# Side-chain replacements in a nanobody against ribosomal protein uL18

The starting design is a 122-residue nanobody that the model cannot place with confidence on its target, the bacterial large ribosomal subunit protein uL18. All structures and effects described here come from structure prediction, with no binding measured.

Target sequence: MKRAQRQARIRGKISGTGQRPRLSVFRSGKHIFAQLINDEKGETLISGSDYDLKKGTKVERAGEVGEKLAASALKKKIKKAVFDRGGFRYHGRIKALAEGARKGGLEF

Starting nanobody: QVQLQESGGGLVQAGGSLRLSCAKSGRKLVLMRMGWFRQAPGKEREFVAAIQLFDGSTNYADSVKGRFTILRDKGMNTAYLQMNSLEPEDTAVYYCAAASRFSDDNSDFDFWGQGTQVTVSS

Here is the predicted structure of the unmutated complex.
Amino acid sequence: MKRAQRQARIRGKISGTGQRPRLSVFRSGKHIFAQLINDEKGETLISGSDYDLKKGTKVERAGEVGEKLAASALKKKIKKAVFDRGGFRYHGRIKALAEGARKGGLEF
Amino acid sequence: QVQLQESGGGLVQAGGSLRLSCAKSGRKLVLMRMGWFRQAPGKEREFVAAIQLFDGSTNYADSVKGRFTILRDKGMNTAYLQMNSLEPEDTAVYYCAAASRFSDDNSDFDFWGQGTQVTVSS
């Protein structure tokens, strides 16, 4: 077989399943949003944001979003995820959300 | 499954305007980005515009800046491309694209529509 040995790899793309969905995060100047995605089916399983959270700093609210997202995941028997920080650095609100989700019982 | 449906294409005279729409069907996936690409006959597909659905921030190819505007609805299910001051060089099949993640990479889209023809006559 004369296939080229150099293979184009899909790099930087993190993919989730129903059992291990992708924890995708987005941060604006004012708000943070996250979702658990089954990429095999193109479905958002759970989402959350800080739009309705009234108290605390942006970082504290990001942690609460993570905790609530994880609690909802566990109710649906989703215990594991793959984290997709979406080009954001792992610090500040992104880190707080991830740590909140881990505190809430989501493993990644 | 996410499906994207374009509409609004057609024939228009140079200097005219068209507005393309792209609607997501299926309510299970929350999209984060939508965008538009185009492909003229014999050319590679090129980026036109994108919008981050959560905060409305946009970016455009240099060739369309000032003439095209990408818009979203608040339901995060529909994007529009307002195309003004159309030129014959804008003739192409226009494709809607979407993604369920944030990215600054204009090529980083997961879902694609079937395309709608835009023809600009002189």

Residues are numbered sequentially along each chain, not by an antibody scheme. Each step makes replacements in the nanobody and is compared with the parent sequence, the best design up to that point.

## 1. L29N, V30T and F109W

Combining L29N and V30T in CDR1 with F109W in CDR3 reduces predicted binding. The CDR1 side chains become polar and the CDR3 ring grows, but neither design docks reliably, so contacts offer no explanation.

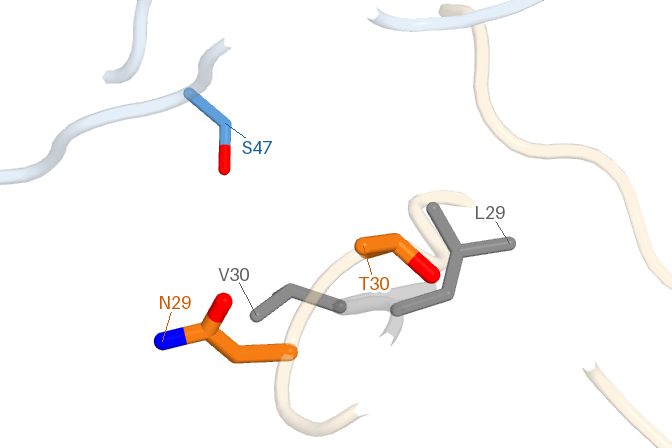
L29N and V30T near target S47, with the old binder laid onto the new pose; old side chains are gray, new ones orange and target residues blue. Each close-up shows one of several predicted models, with close polar atoms joined by dashes; a bond that most other predictions lack is treated as absent in the text.

## 2. L29Q

L29Q underperforms in silico. This second polar substitute for the CDR1 leucine also leaves the pose uncertain, and the starting design remains the parent sequence.

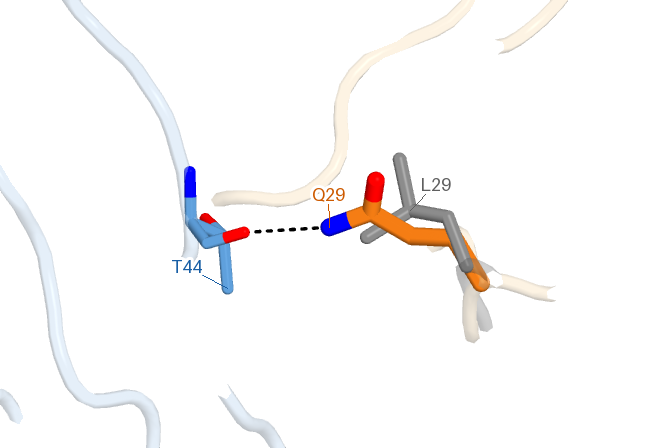
L29Q near target T44, with the old binder laid onto the new pose.

## 3. F102H

With F102H in CDR3, predicted binding is greatly improved. A defined pose appears, with the histidine resting against target F26, G86 and F88. Imidazole can pack against aromatic rings while offering hydrogen-bonding groups that phenylalanine lacks, which may suit this mix of rings and glycine backbone. F102H is carried forward.

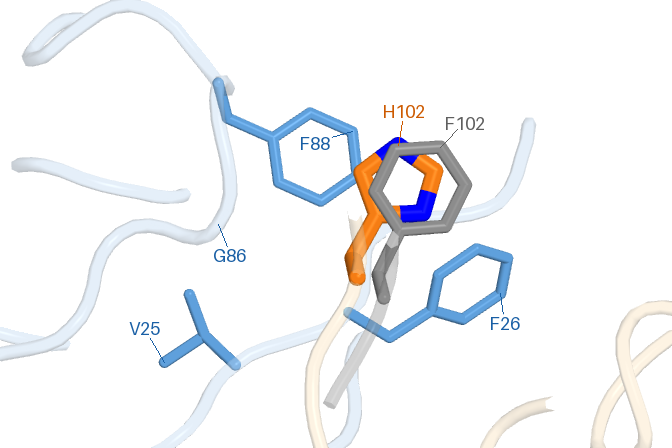
F102H with target V25, F26, G86 and F88.

## 4. D110R

D110R in CDR3 is predicted to be severely damaging. The aspartate forms a salt bridge with target K13, whereas the arginine variant has no reliable pose. Reversing the charge probably turns attraction into repulsion, and D110 stays.

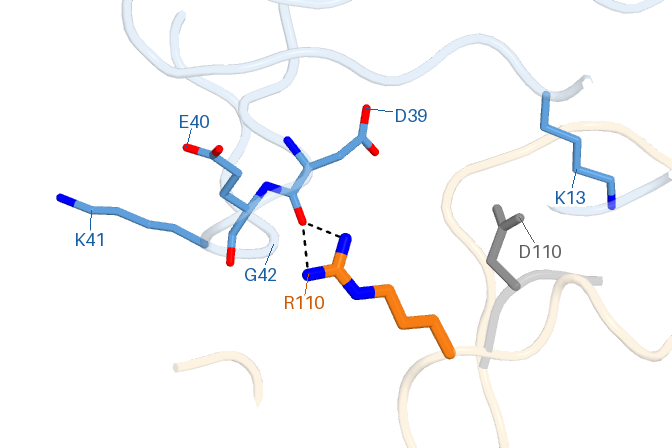
D110R with target K13 and D39 through G42.

## 5. V30I, D108M and F111Y

The variant carrying V30I, D108M and F111Y is expected to be a stronger binder. In CDR1, I30 keeps the valine's backbone hydrogen bonds and packing with target Q35 and T44. In CDR3, M108 trades a salt bridge with target K13 for packing against that lysine, and Y111 grazes target G42, where phenylalanine had no persistent contact.

Elsewhere, binder M32 gains contact with target Q35, and binder L29 loses target I37. Added nonpolar surface may help, but no single replacement can be credited. All three enter the parent sequence.

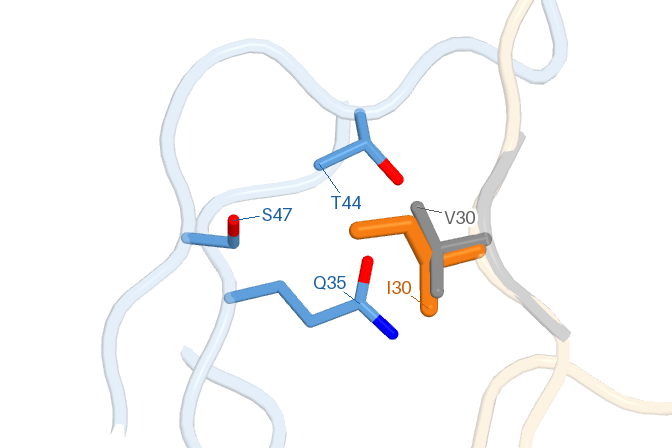
V30I with target Q35, T44 and S47.

## 6. I30V, H102F and Y111F

Reverting I30V, H102F and Y111F together makes the design far less likely to bind, by the model. The pose becomes uncertain. In the parent sequence, H102 both packs and hydrogen-bonds to the backbone of target G86. Phenylalanine cannot make that bond, a plausible contributor, although the three effects are not separated.

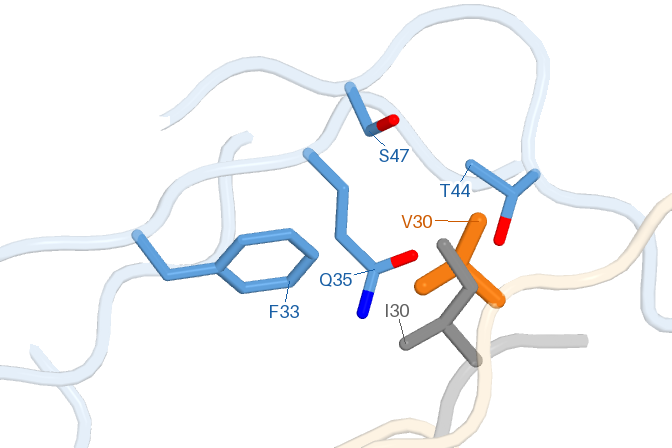
I30V with target F33, Q35, T44 and S47.

## 7. R101Y

R101Y in CDR3 sharply reduces predicted binding. The arginine forms a salt bridge with target D84, hydrogen-bonds to the backbone of target I14, and packs along target K13 and R22 despite the latter's like charge. Tyrosine cannot supply the salt bridge, which may be why no dependable pose remains. R101 is retained.

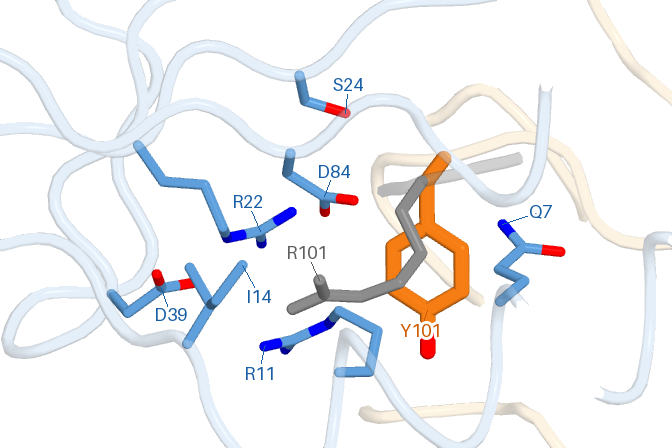
R101Y with target Q7, R11, I14, R22, S24, D39 and D84.

## 8. F109W

F109W, now made alone, is predicted to be advantageous. Both residues make the same backbone hydrogen bond to target K13, and binder M32 loses its contact with target Q35, so the contacts do not explain the gain. The larger ring might support the shape of CDR3. W109 joins the parent sequence, although it was part of an unfavorable combination in step 1.

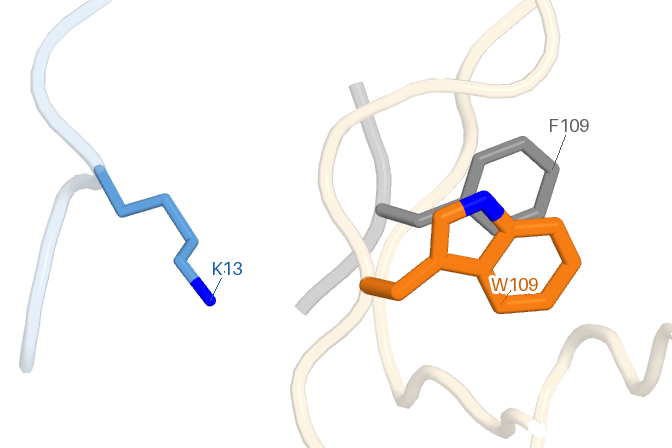
F109W beside target K13.

## 9. I30V, R101K and H102D

Together, I30V, R101K and H102D give what is expected to be a much weaker binder. The model no longer settles on a pose. Lysine keeps the charge at position 101 but lacks arginine's broad hydrogen-bonding group, while aspartate puts a charge where a ring met target F26 and F88. Either could be costly, as could shortening I30, which packs on target F33 and T44.

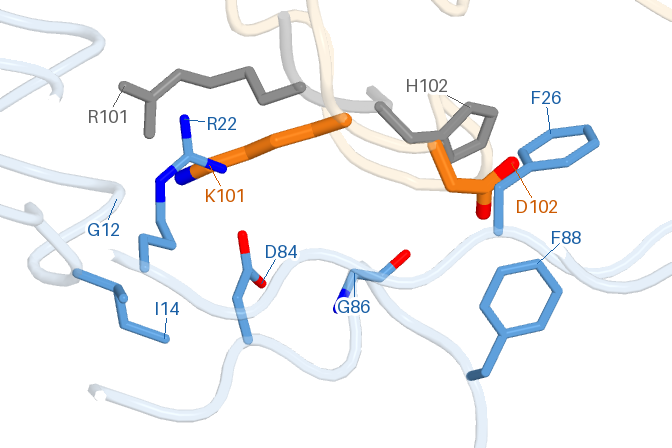
R101K and H102D with target G12, I14, R22, F26, D84, G86 and F88.

## 10. S100L

S100L in CDR3 underperforms badly in silico. The serine makes backbone hydrogen bonds to target R22 and S24, with further hydrogen bonding to R22. The leucine variant cannot be placed reliably, suggesting that a bulky nonpolar group disrupts this close polar approach.

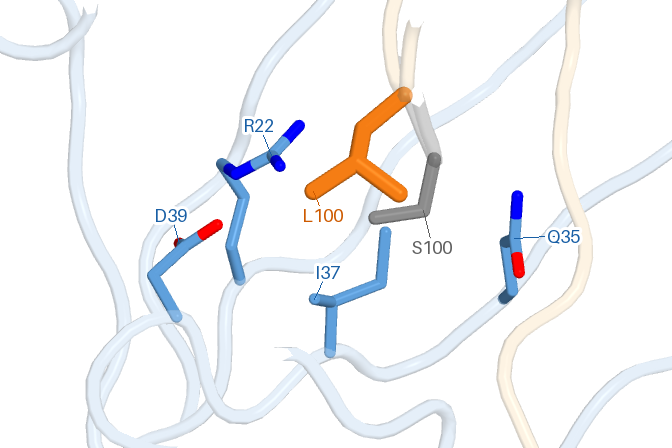
S100L with target R22, Q35, I37 and D39.

## 11. I30V, S100E and H102F

Predicted binding is greatly reduced by I30V, S100E and H102F, and the pose is again uncertain. Glutamate could in principle pair with target R22, but may be too long for the serine's site. The two accompanying reversions prevent a firm attribution.

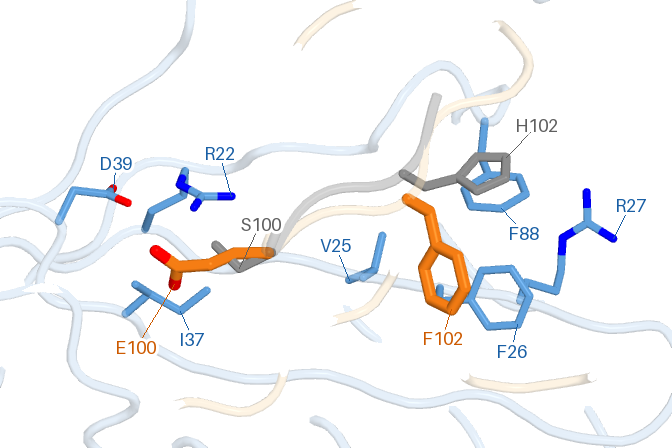
H102F and S100E with target R22, V25, F26, R27, I37, D39 and F88, with the variant laid onto the earlier design's pose.

## 12. R27K

R27K in CDR1 leaves predicted binding essentially unchanged. Lysine reproduces the arginine's packing and salt bridge with target E43, so either long cation appears to serve. The parent sequence keeps arginine.

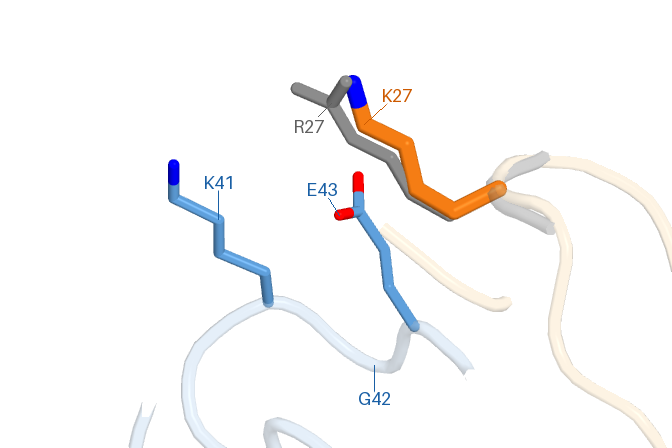
R27K with target K41, G42 and E43.

## 13. K28A

The CDR1 replacement K28A is predicted to be highly damaging. The position's only contact, a main-chain hydrogen bond with the backbone of target T44, survives, leaving the loss unexplained. The lysine may matter through loop conformation or overall charge, and it is kept.

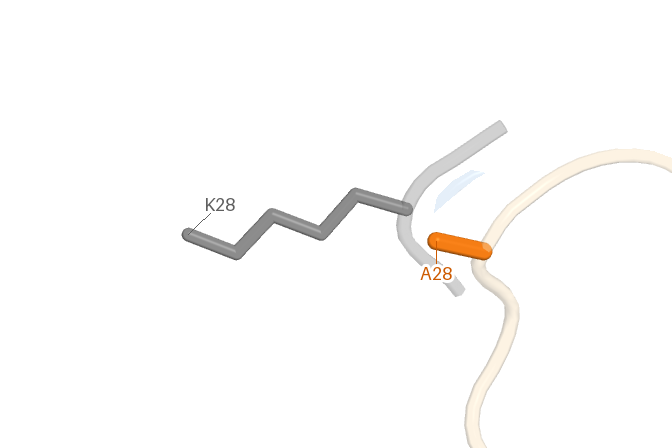
K28A, with no target residue close enough to be drawn.

## 14. H102F

With H102F alone, the design is much less likely to bind, by the model. Phenylalanine still packs on target F26 and F88 but contacts G87 instead of G86, and binder Q52 in CDR2 loses target F26. Together with step 3, this suggests that a ring is not sufficient and that histidine's smaller size or polarity matters.

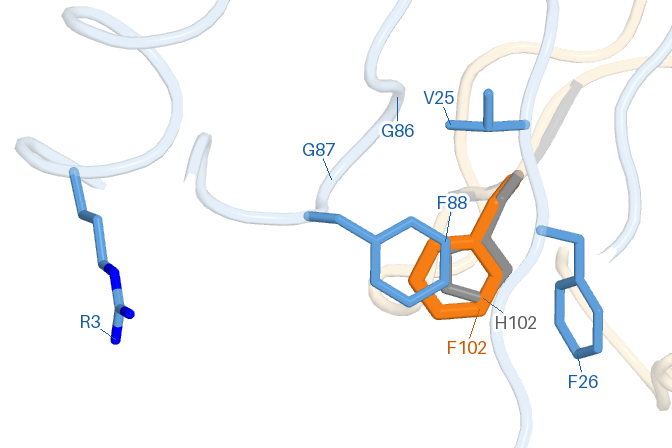
H102F with target R3, V25, F26, G86, G87 and F88.

## 15. D104V

D104V in CDR3 is predicted to be tolerated. The aspartate has no persistent target contact, while valine packs on target G87. That added contact brings no clear benefit, and the replacement is not adopted.

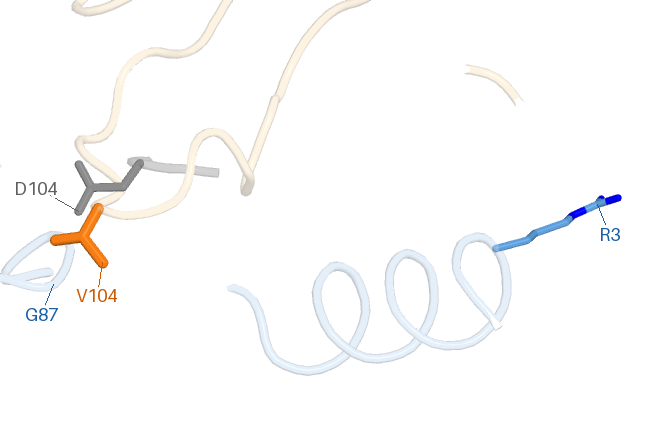
D104V with target R3 and G87.

## 16. D104S

With D104S, predicted binding is about unchanged. Serine, like aspartate, makes no lasting contact, although binder H102 regains its hydrogen bond to the backbone of target G86. Position 104 appears permissive, and the parent sequence stands.

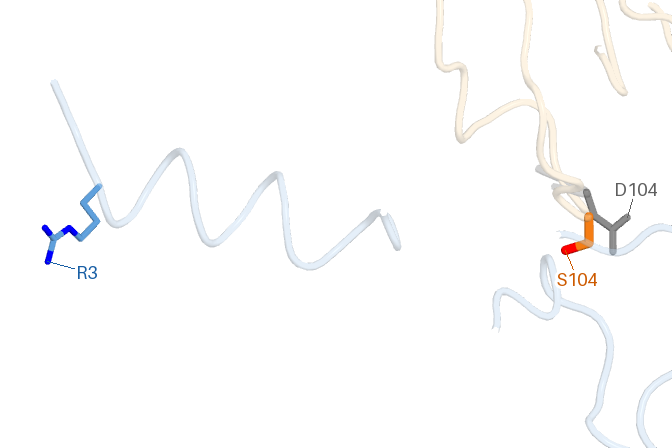
D104S near target R3.

## 17. S100Q

The S100Q variant is expected to be a far weaker binder. Glutamine hydrogen-bonds to target R22 and S24 and packs on target I37, but the serine's backbone hydrogen bonds are gone. Binder R101 gains a salt bridge with target D39, while binder V2 loses target G42 and binder M32 loses target S24 and V25.

Every variant with a larger residue at position 100, whether nonpolar, acidic or neutral and polar, has fared much worse. Limited space is the likely reason.

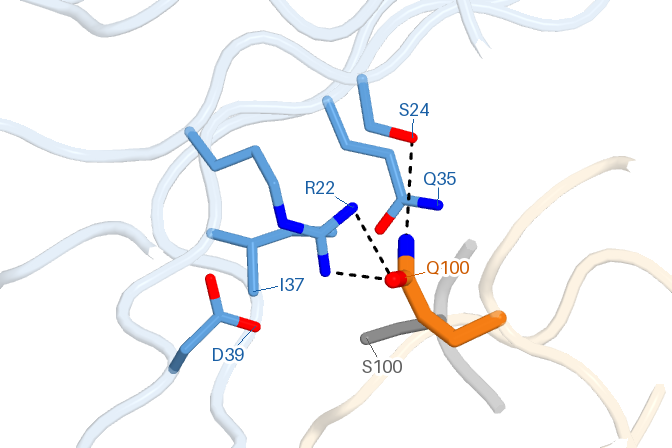
S100Q with target R22, S24, Q35, I37 and D39.

## Final design

The best design is that of step 8, which carries V30I, F102H, D108M, F109W and F111Y. It has a confidently modelled interface and far outperforms the starting design in silico.

Final nanobody: QVQLQESGGGLVQAGGSLRLSCAKSGRKLILMRMGWFRQAPGKEREFVAAIQLFDGSTNYADSVKGRFTILRDKGMNTAYLQMNSLEPEDTAVYYCAAASRHSDDNSMWDYWGQGTQVTVSS

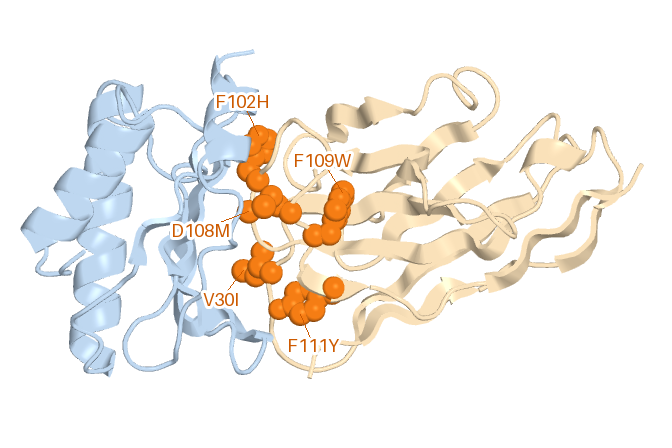
The final complex, with the target pale blue, the binder pale orange and side chains that differ from the start as orange spheres.

## What the predictions favor

In CDR3, the predictions favor a small serine at position 100 against target strand residues R22 and S24, arginine at 101 reaching target D84, and histidine at 102 against target F26, G86 and F88. Target K13 is met by the acidic D110, the side chain of M108 and the backbone of W109, where tryptophan is preferred to phenylalanine.

CDR1 is modelled with a cation at position 27 facing target E43, and with backbone hydrogen bonds from K28 to target T44 and from I30 to target Q35 and T44. Its nonpolar L29, I30 and M32 supply packing. Binder M32 and F54 both cover target F26 and F33, although neither was varied. I30, M108 and Y111 are supported only as a group.

The predictions argue against enlarging position 100, tyrosine at 101, phenylalanine at 102, a positive charge at 110 and alanine at 28. Position 104 tolerates the substitutes tried, and position 27 accepts lysine as well as arginine.